Nanobody design against a LysR family transcriptional regulator

The target was a LysR family transcriptional regulator from Corynebacterium glutamicum.

Target sequence: MSIDLRNIELLVAAVDCRSITEGAQAVGLSLSAASSRITALEKKHGVSLLQRLRSGVVPTEAGEVVLIQSRRLLEQADLLTSAFQQHQKRTSNW

Starting nanobody, numbered sequentially along the chain: DVQLVESGGGLVQPGGSLRLSCAASESISGAISDAWYRQGPGEQRELVAVILYNGRINYADSVKGRFTISRDNAKNMVYLLMSNLRPEDTAVYYCNRGYFAPWGQGTQVTVSS

A model of the two together, with the target as the first chain:
Amino acid sequence: MSIDLRNIELLVAAVDCRSITEGAQAVGLSLSAASSRITALEKKHGVSLLQRLRSGVVPTEAGEVVLIQSRRLLEQADLLTSAFQQHQKRTSNW
Amino acid sequence: DVQLVESGGGLVQPGGSLRLSCAASESISGAISDAWYRQGPGEQRELVAVILYNGRINYADSVKGRFTISRDNAKNMVYLLMSNLRPEDTAVYYCNRGYFAPWGQGTQVTVSS
Repeated sequence: MSIDLRNIELLVAAVDCRSITEGAQAVGLSLSAASSRITALEKKHGVSLLQRLRSGVVPTEAGEVVLIQSRRLLEQADLLTSAFQQHQKRTSNW
Repeated sequence: DVQLVESGGGLVQPGGSLRLSCAASESISGAISDAWYRQGPGEQRELVAVILYNGRINYADSVKGRFTISRDNAKNMVYLLMSNLRPEDTAVYYCNRGYFAPWGQGTQVTVSS
């Protein structure tokens, strides 16, 4: 699978914070690492996802479409994690 | 359209506390982040606190240790507990829920002796 969930988390955080800097901090990345990941994601898929305005960072038209699917993917990933946790046992002969 | 209504502001002395509330008119589905912003007189709106979709929290340096963001998804509510308030915290406070909702009217917080 060519999609890295950590890059998807960063994209959503940057948009929701309206700031790559604040989004990076929220996911535990430096600004330089976050910028590099977003740039690499855009290059890999040949699309521009974010644009900078005076009011902050907002998605492009393509970015809006990508974000809709990104939020669904993250929601499913959380449901998967919950499924593992619901079936954990206190003791195991593993 | 989802509408946001901020409340709980008021006039308070330095060192005081307030709890702001943000009510959304309807649920927003998906992995969203919730945030509080503020805008002082003649200033740009600035981020104060954010809760990510997965519950991770980040604060502006100016409010760390004094403000606490929380949310109750069942009630479509976001909160900001402000303590040890300072005159510099005087601003109109706005919430936002993800990228989708337009800005609400905000709630005025005034800290003066």

All structures and binding effects described here, however plausible, were computed and not measured.

Round 1 made Tyr99Ala in the binder's CDR3, and predicted engagement of the target waned. Neither version could be placed reliably on the target, so no contacts explained the loss. The starting design was kept.

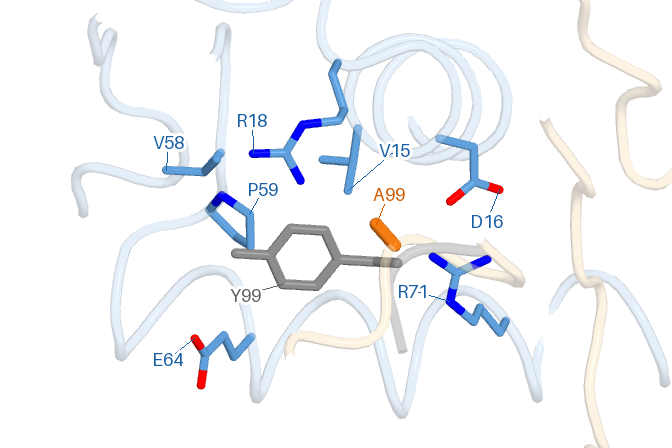
Tyr99Ala, with the old side chain gray, the new one orange and target residues, including Asp16 and Arg18, blue. Only one of the repeated predictions is pictured each time, with dashes for its possible hydrogen bonds; only those that persist from model to model count as bonds in the text.

Round 2 tried Tyr53Ser in CDR2. With it in place, the modelled binder appeared to underperform the starting design. An aromatic ring gave way to a small polar group, but the binding geometry remained too uncertain to interpret.

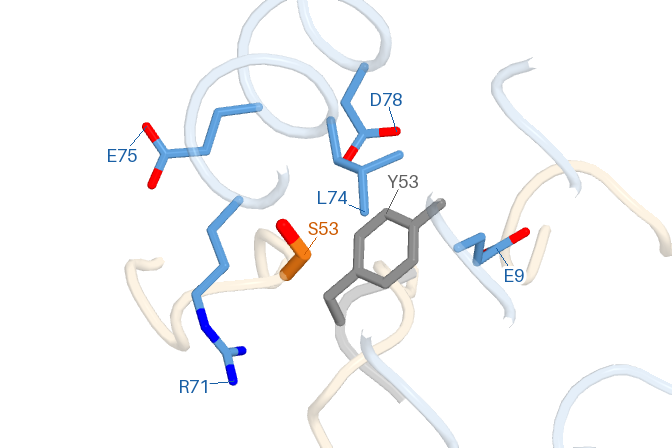
Tyr53Ser, shown with target Glu9, Leu74 and Asp78.

In round 3, for the binder carrying Leu52Arg in CDR2, predicted association was disfavored relative to the start. The change put a charge at a hydrophobic position, again without a dependable model of the complex.

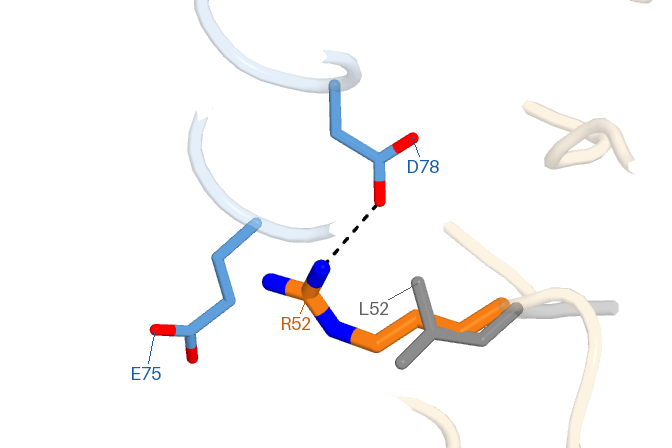
Leu52Arg near target Glu75 and Asp78, with the old binder laid onto the new pose.

Round 4 paired Leu52Ile in CDR2 with Asn96Lys in CDR3. The variant's predicted binding was probably reduced. Its placement was also unresolved, neither change could be singled out, and the starting design stayed.

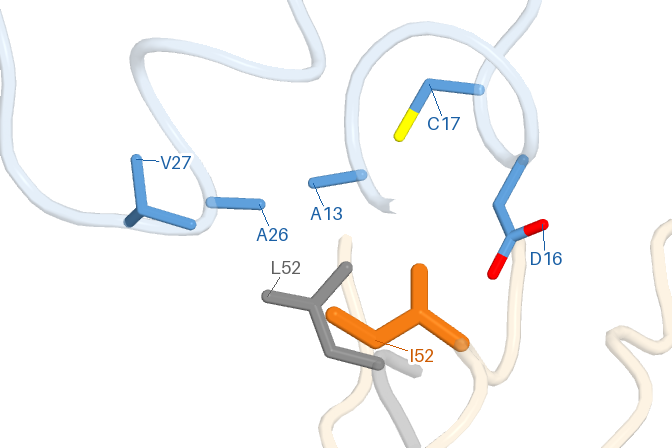
Leu52Ile, shown with target Ala13, Ala26 and Val27.

Round 5 made Ala31Val and Ser33Val in CDR1, and predicted engagement intensified greatly. A well-defined complex emerged. Binder Val33 lay against target Ala13, Asp16, Cys17 and Ala26, with a backbone hydrogen bond to Asp16, while binder Val31 only grazed target Asp16 and Arg71. Valine plausibly suited the largely nonpolar patch facing position 33 better than serine, though the two changes were not tested apart. Both were carried forward in the best design so far.

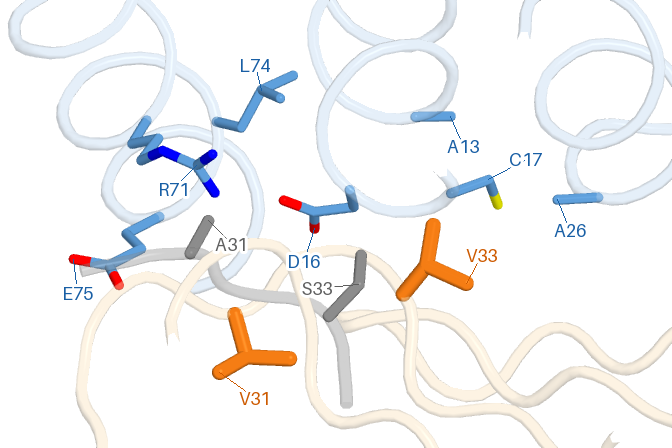
Ala31Val and Ser33Val, shown with target Ala13, Asp16, Cys17, Ala26 and Arg71.

Round 6 combined Tyr53Arg in CDR2 with Phe100Met in CDR3. With these in place, the binder was predicted to underperform the best design so far. Tyr53 had hydrogen-bonded to target Glu9 and rested against Glu9, Leu74 and Asp78, whereas arginine reached only Asp78, forming a salt bridge. Methionine lost the contact Phe100 had made with target Arg71. The salt bridge and some new CDR1 contacts apparently did not make up for the two rings.

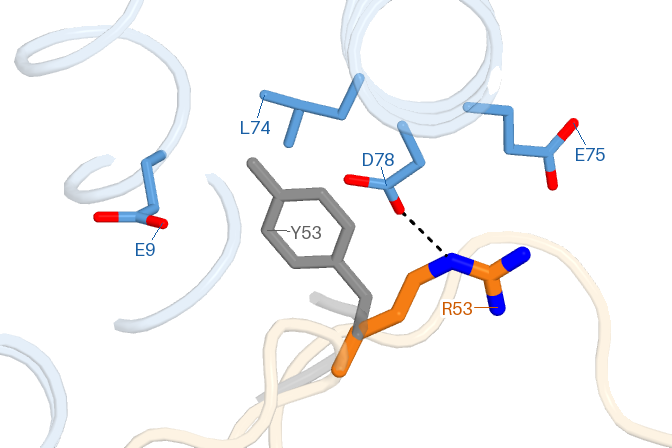
Tyr53Arg, shown with target Glu9, Leu74 and Asp78.

In round 7, for the binder carrying Tyr99Glu, computed association was disfavored. The tyrosine had touched target Val15, Arg18 and Pro59, with backbone hydrogen bonds to Asp16 and Arg18. Glutamate formed a salt bridge with target Arg71 but sat close to the negatively charged Asp16, and binder Ile32 lost its backbone bond to that aspartate. Charge repulsion may have contributed.

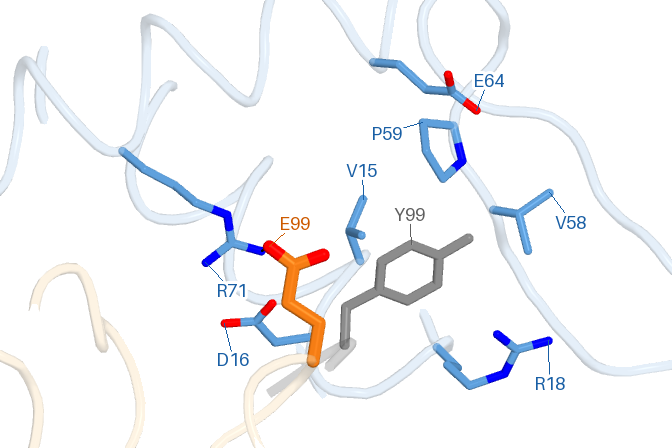
Tyr99Glu, shown with target Asp16, Arg18 and Arg71.

Round 8 made Val33Ser and Phe100Gly. The variant showed greatly reduced binding in the prediction and sat differently on the target. Serine hydrogen-bonded to target Asp16 but gave up valine's contacts with Ala13, Cys17 and Ala26, and glycine had no side chain to lay against target Arg71. Lost packing was a likely cause, though its division between the two positions was unknown.

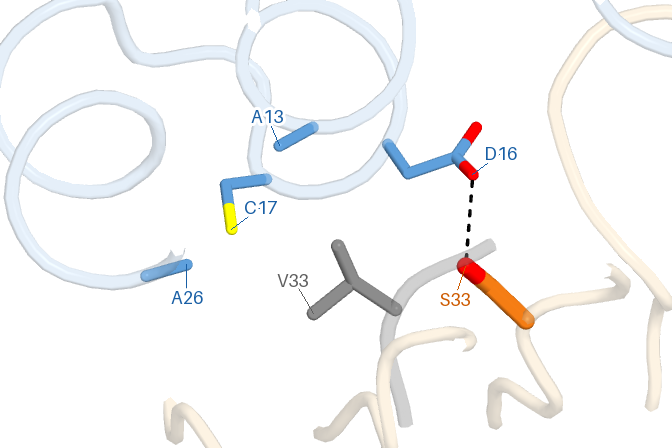
Val33Ser, shown with target Ala13, Asp16, Cys17 and Ala26.

Round 9 tried Leu52Trp, and predicted engagement waned sharply. Leucine had only brushed target Ala26 and Val27. Tryptophan pressed against both, reached target Glu9 and Ala13, and hydrogen-bonded to the Ala26 backbone. However, binder Ile32 and Val33 both lost their backbone bonds to target Asp16, suggesting that the large ring won its contacts by displacing CDR1.

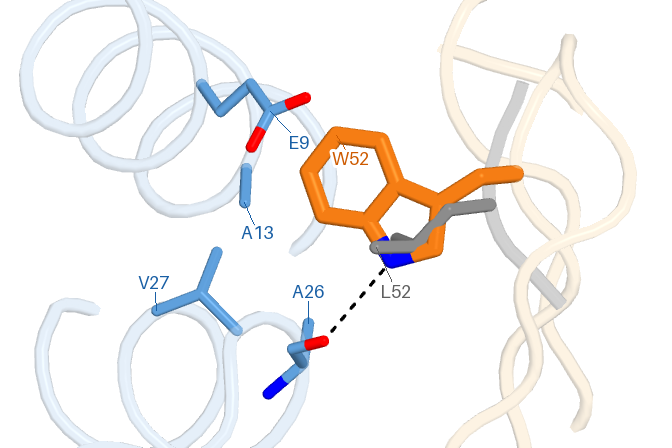
Leu52Trp, shown with target Glu9, Ala13, Ala26 and Val27.

Round 10 returned to Tyr99Ala. With it in place, the modelled binder appeared to outbind the best design so far, and the change was kept. Alanine sat against target Asp16 and Arg18, without tyrosine's backbone bonds or its reach to Val15 and Pro59. These contacts did not readily explain the gain. The same change had hurt in round 1, before the CDR1 valines were present, so its effect depended on the surrounding sequence.

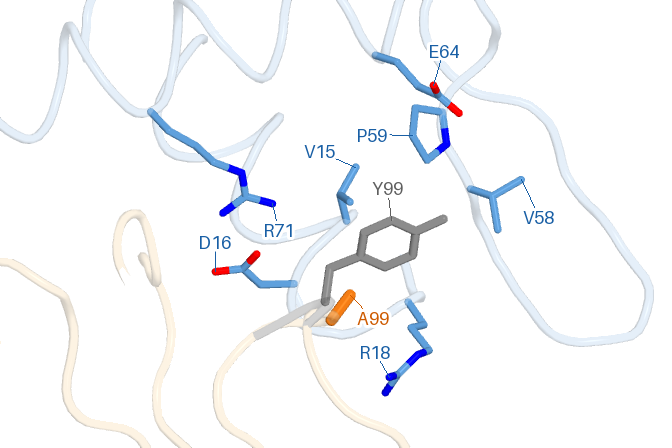
Tyr99Ala, shown with target Val15, Asp16, Arg18 and Pro59.

In round 11, for the binder carrying Asn96Tyr in CDR3, predicted association was strongly disfavored. Tyrosine retained asparagine's hydrogen bond to the backbone of target Asp16 and added packing there. Despite other new contacts, binder Val33 lost target Ala26, and binder Arg56 came near the like-charged target Arg6. The extra bulk may have shifted the binder unfavorably.

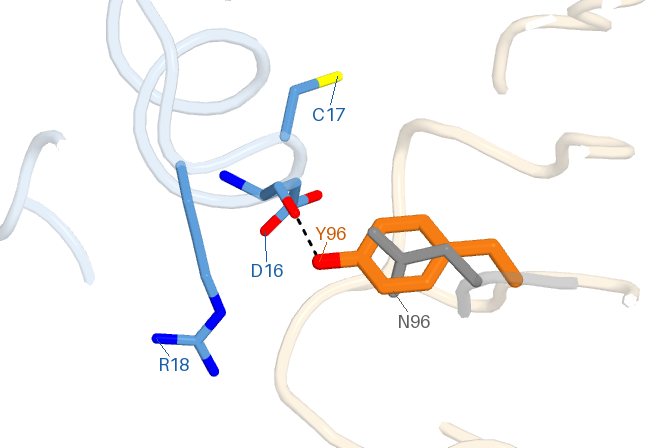
Asn96Tyr, shown with target Asp16, Cys17 and Arg18.

Round 12 paired Val50Ile in CDR2 with Ala99Ser. The variant showed much weaker predicted binding. Isoleucine met target Ala26 as valine had, but serine only skimmed target Asp16 and Arg18, where alanine had packed. Binder Val33 also parted from target Ala26, and framework Leu47 from target Gln25. Either modest increase in size could have disturbed the fit.

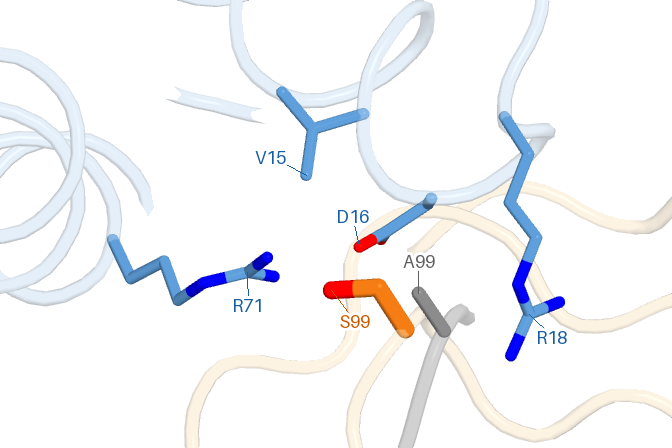
Ala99Ser, shown with target Val15, Asp16, Arg18 and Arg71.

Round 13 made Phe100Tyr, and computed engagement waned. The ring stayed against target Arg71 and gained a hydrogen bond to it, while binder Leu52 picked up target Val27 and binder Val33 lost target Cys17. The contacts gave no clear cause, but the added hydrogen bond brought no net benefit.

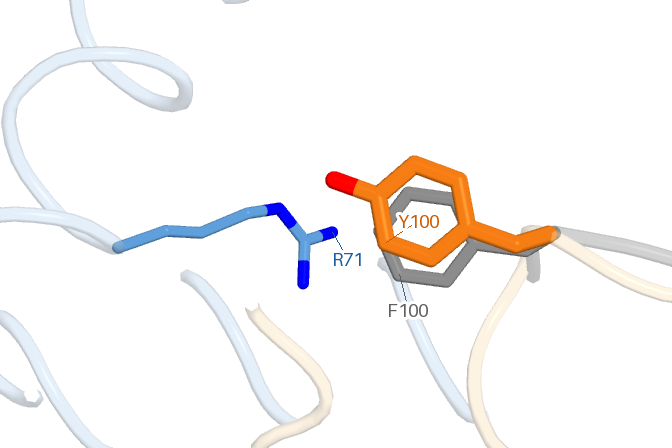
Phe100Tyr, shown with target Arg71.

Round 14 tried Leu52Phe. With it in place, the binder was predicted to fall far short of the best design so far. Phenylalanine turned leucine's light touch into packing against target Ala13, Ala26 and Val27, but binder Val33 lost target Cys17 and Ala26. As with tryptophan, a ring here seemed to compete with CDR1 for the same surface.

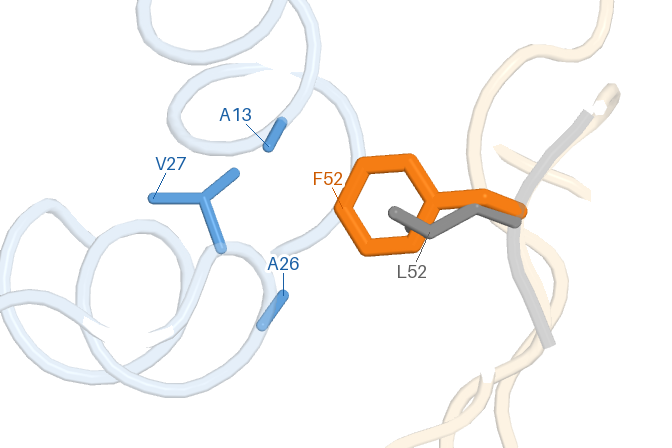
Leu52Phe, shown with target Ala13, Ala26 and Val27.

In round 15, for the binder carrying Ile32Gln in CDR1 and Ala99Arg, modelled association was strongly disfavored. Glutamine gave up isoleucine's hydrophobic contacts with target Val12 and Leu74 and its backbone bond to Asp16. Arginine reached a salt bridge with target Glu64 but approached the positive target Arg71, which lost its bond to the backbone of binder Gly30. Both a loosened CDR1 and repulsion may have mattered.

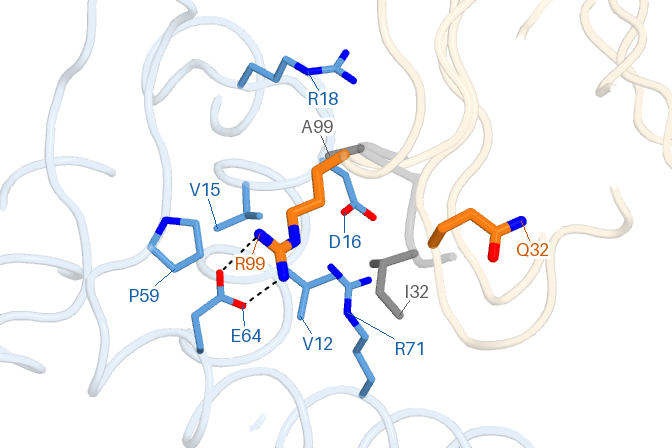
Ile32Gln and Ala99Arg, shown with target Val12, Asp16, Glu64 and Arg71.

Round 16 made Tyr53Lys. The variant showed greatly reduced predicted binding. Lysine scarcely reached target Asp78, and tyrosine's packing and its hydrogen bond to target Glu9 were gone, although binder Asn54 now bonded to Glu9. Even between two acidic residues, a positive charge seemed a poor substitute for the ring.

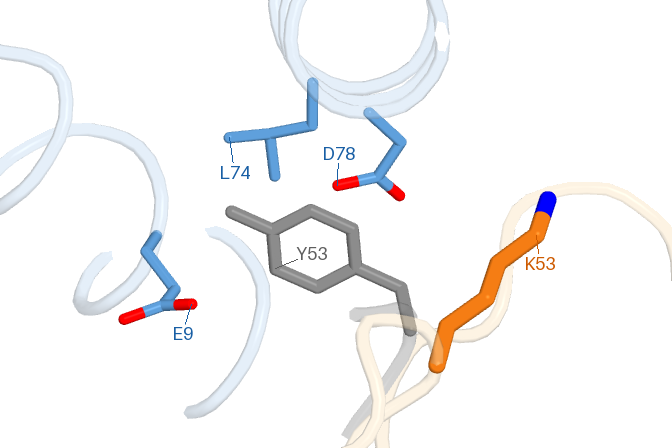
Tyr53Lys, shown with target Glu9, Leu74 and Asp78.

Round 17 combined Val50Met with Ala99Pro, and predicted engagement waned. Methionine kept the contact with target Ala26, while proline held target Asp16 but not Arg18. Binder Ile32 and Arg56 gained contacts, yet Val33 lost target Ala26 and Leu47 lost target Gln25, as in round 12. A larger residue at 50 may have propped these surfaces apart, though position 99 changed both times.

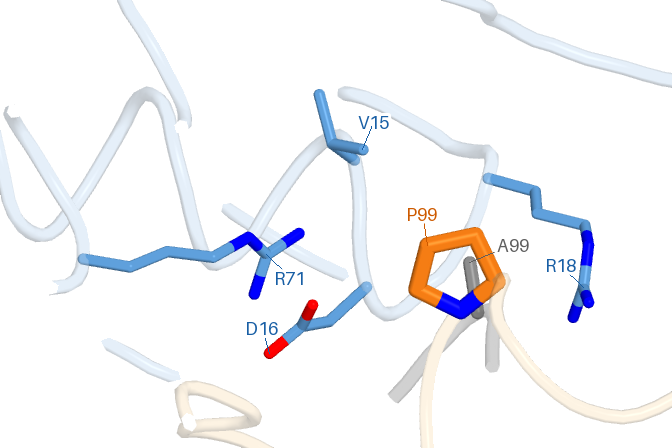
Ala99Pro, shown with target Val15, Asp16, Arg18 and Arg71.

Round 18 paired Tyr53His with Gly98His in CDR3. With both in place, the modelled binder underperformed the best design so far by a wide margin. His53 kept tyrosine's partners and added a hydrogen bond to target Asp78. His98 found no lasting contact where glycine had grazed target Asp16 and Arg18. Binder Ile32 and Val33 lost their backbone bonds to Asp16, a plausible cause that could not be assigned to either histidine.

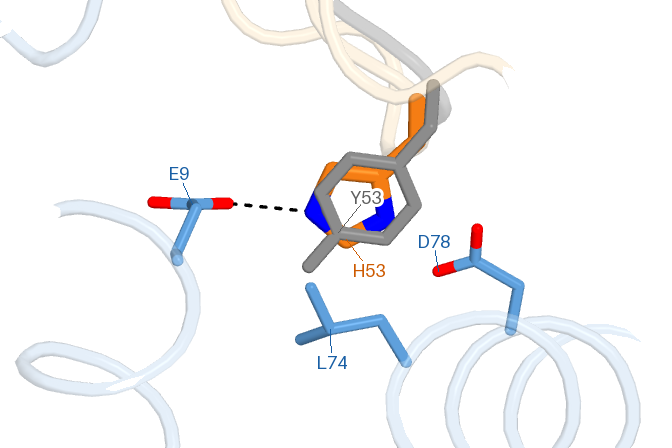
Tyr53His, shown with target Glu9, Leu74 and Asp78.

In round 19, for the binder carrying Asn96Gly, predicted association was favored over the best design so far, and the change was kept. Glycine gave up the hydrogen bond to the backbone of target Asp16 and made no stable contact itself. In the binder's framework, Trp103 came to rest on target Arg18, and the Leu47 backbone bonded to target Glu22 as Tyr37 lost its bond there. Removing the side chain may have let the framework settle closer, consistent with the cost of tyrosine at 96.

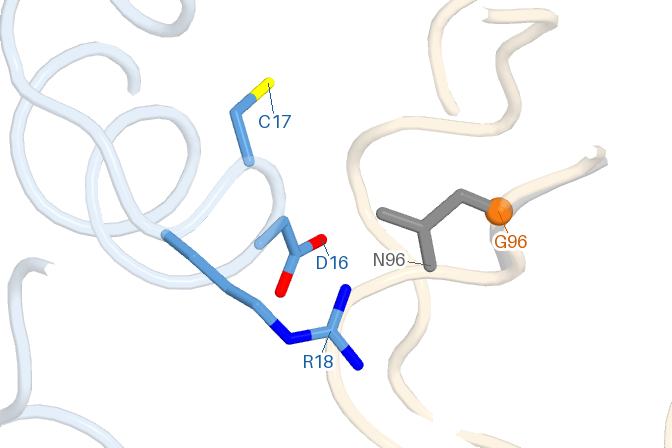
Asn96Gly, shown with target Asp16, Cys17 and Arg18.

The best design overall carried Ala31Val, Ser33Val, Asn96Gly and Tyr99Ala. It had a confidently modelled interface and was predicted to bind far better than the start.

Final sequence: DVQLVESGGGLVQPGGSLRLSCAASESISGVIVDAWYRQGPGEQRELVAVILYNGRINYADSVKGRFTISRDNAKNMVYLLMSNLRPEDTAVYYCGRGAFAPWGQGTQVTVSS

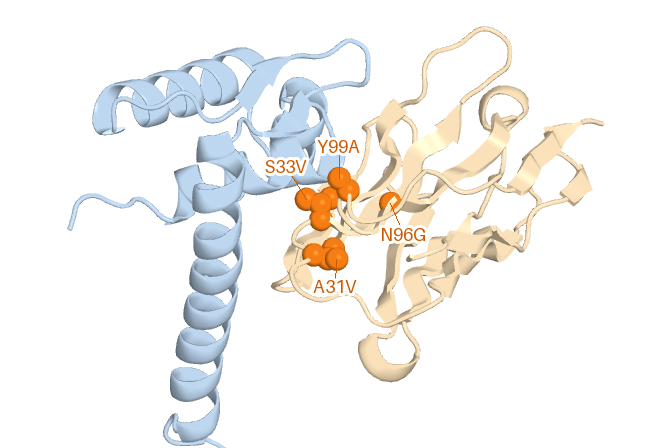
The final complex, with the target pale blue, the binder pale orange and side chains that differ from the start as orange spheres.

The predictions favored a hydrophobic CDR1, with Ile32 on target Val12 and Leu74, Val33 on target Ala13, Cys17 and Ala26, and both backbones bonded to target Asp16. Around it they favored aromatic residues, Tyr53 across target Glu9, Leu74 and Asp78 and Phe100 on target Arg71, along with very small ones in CDR3, glycine at 96 and alanine at 99. Further support came from binder Arg56, in a salt bridge with target Glu9, and from framework contacts with target Arg18, Glu22 and Gln25.

The predictions disfavored rings at binder positions 52 and 96, positive charge at 53 and glutamate at 99. Larger residues at 50 and arginine at 99 also fared poorly, though only in paired changes. New contacts generally did not pay when they came with a loosening of CDR1.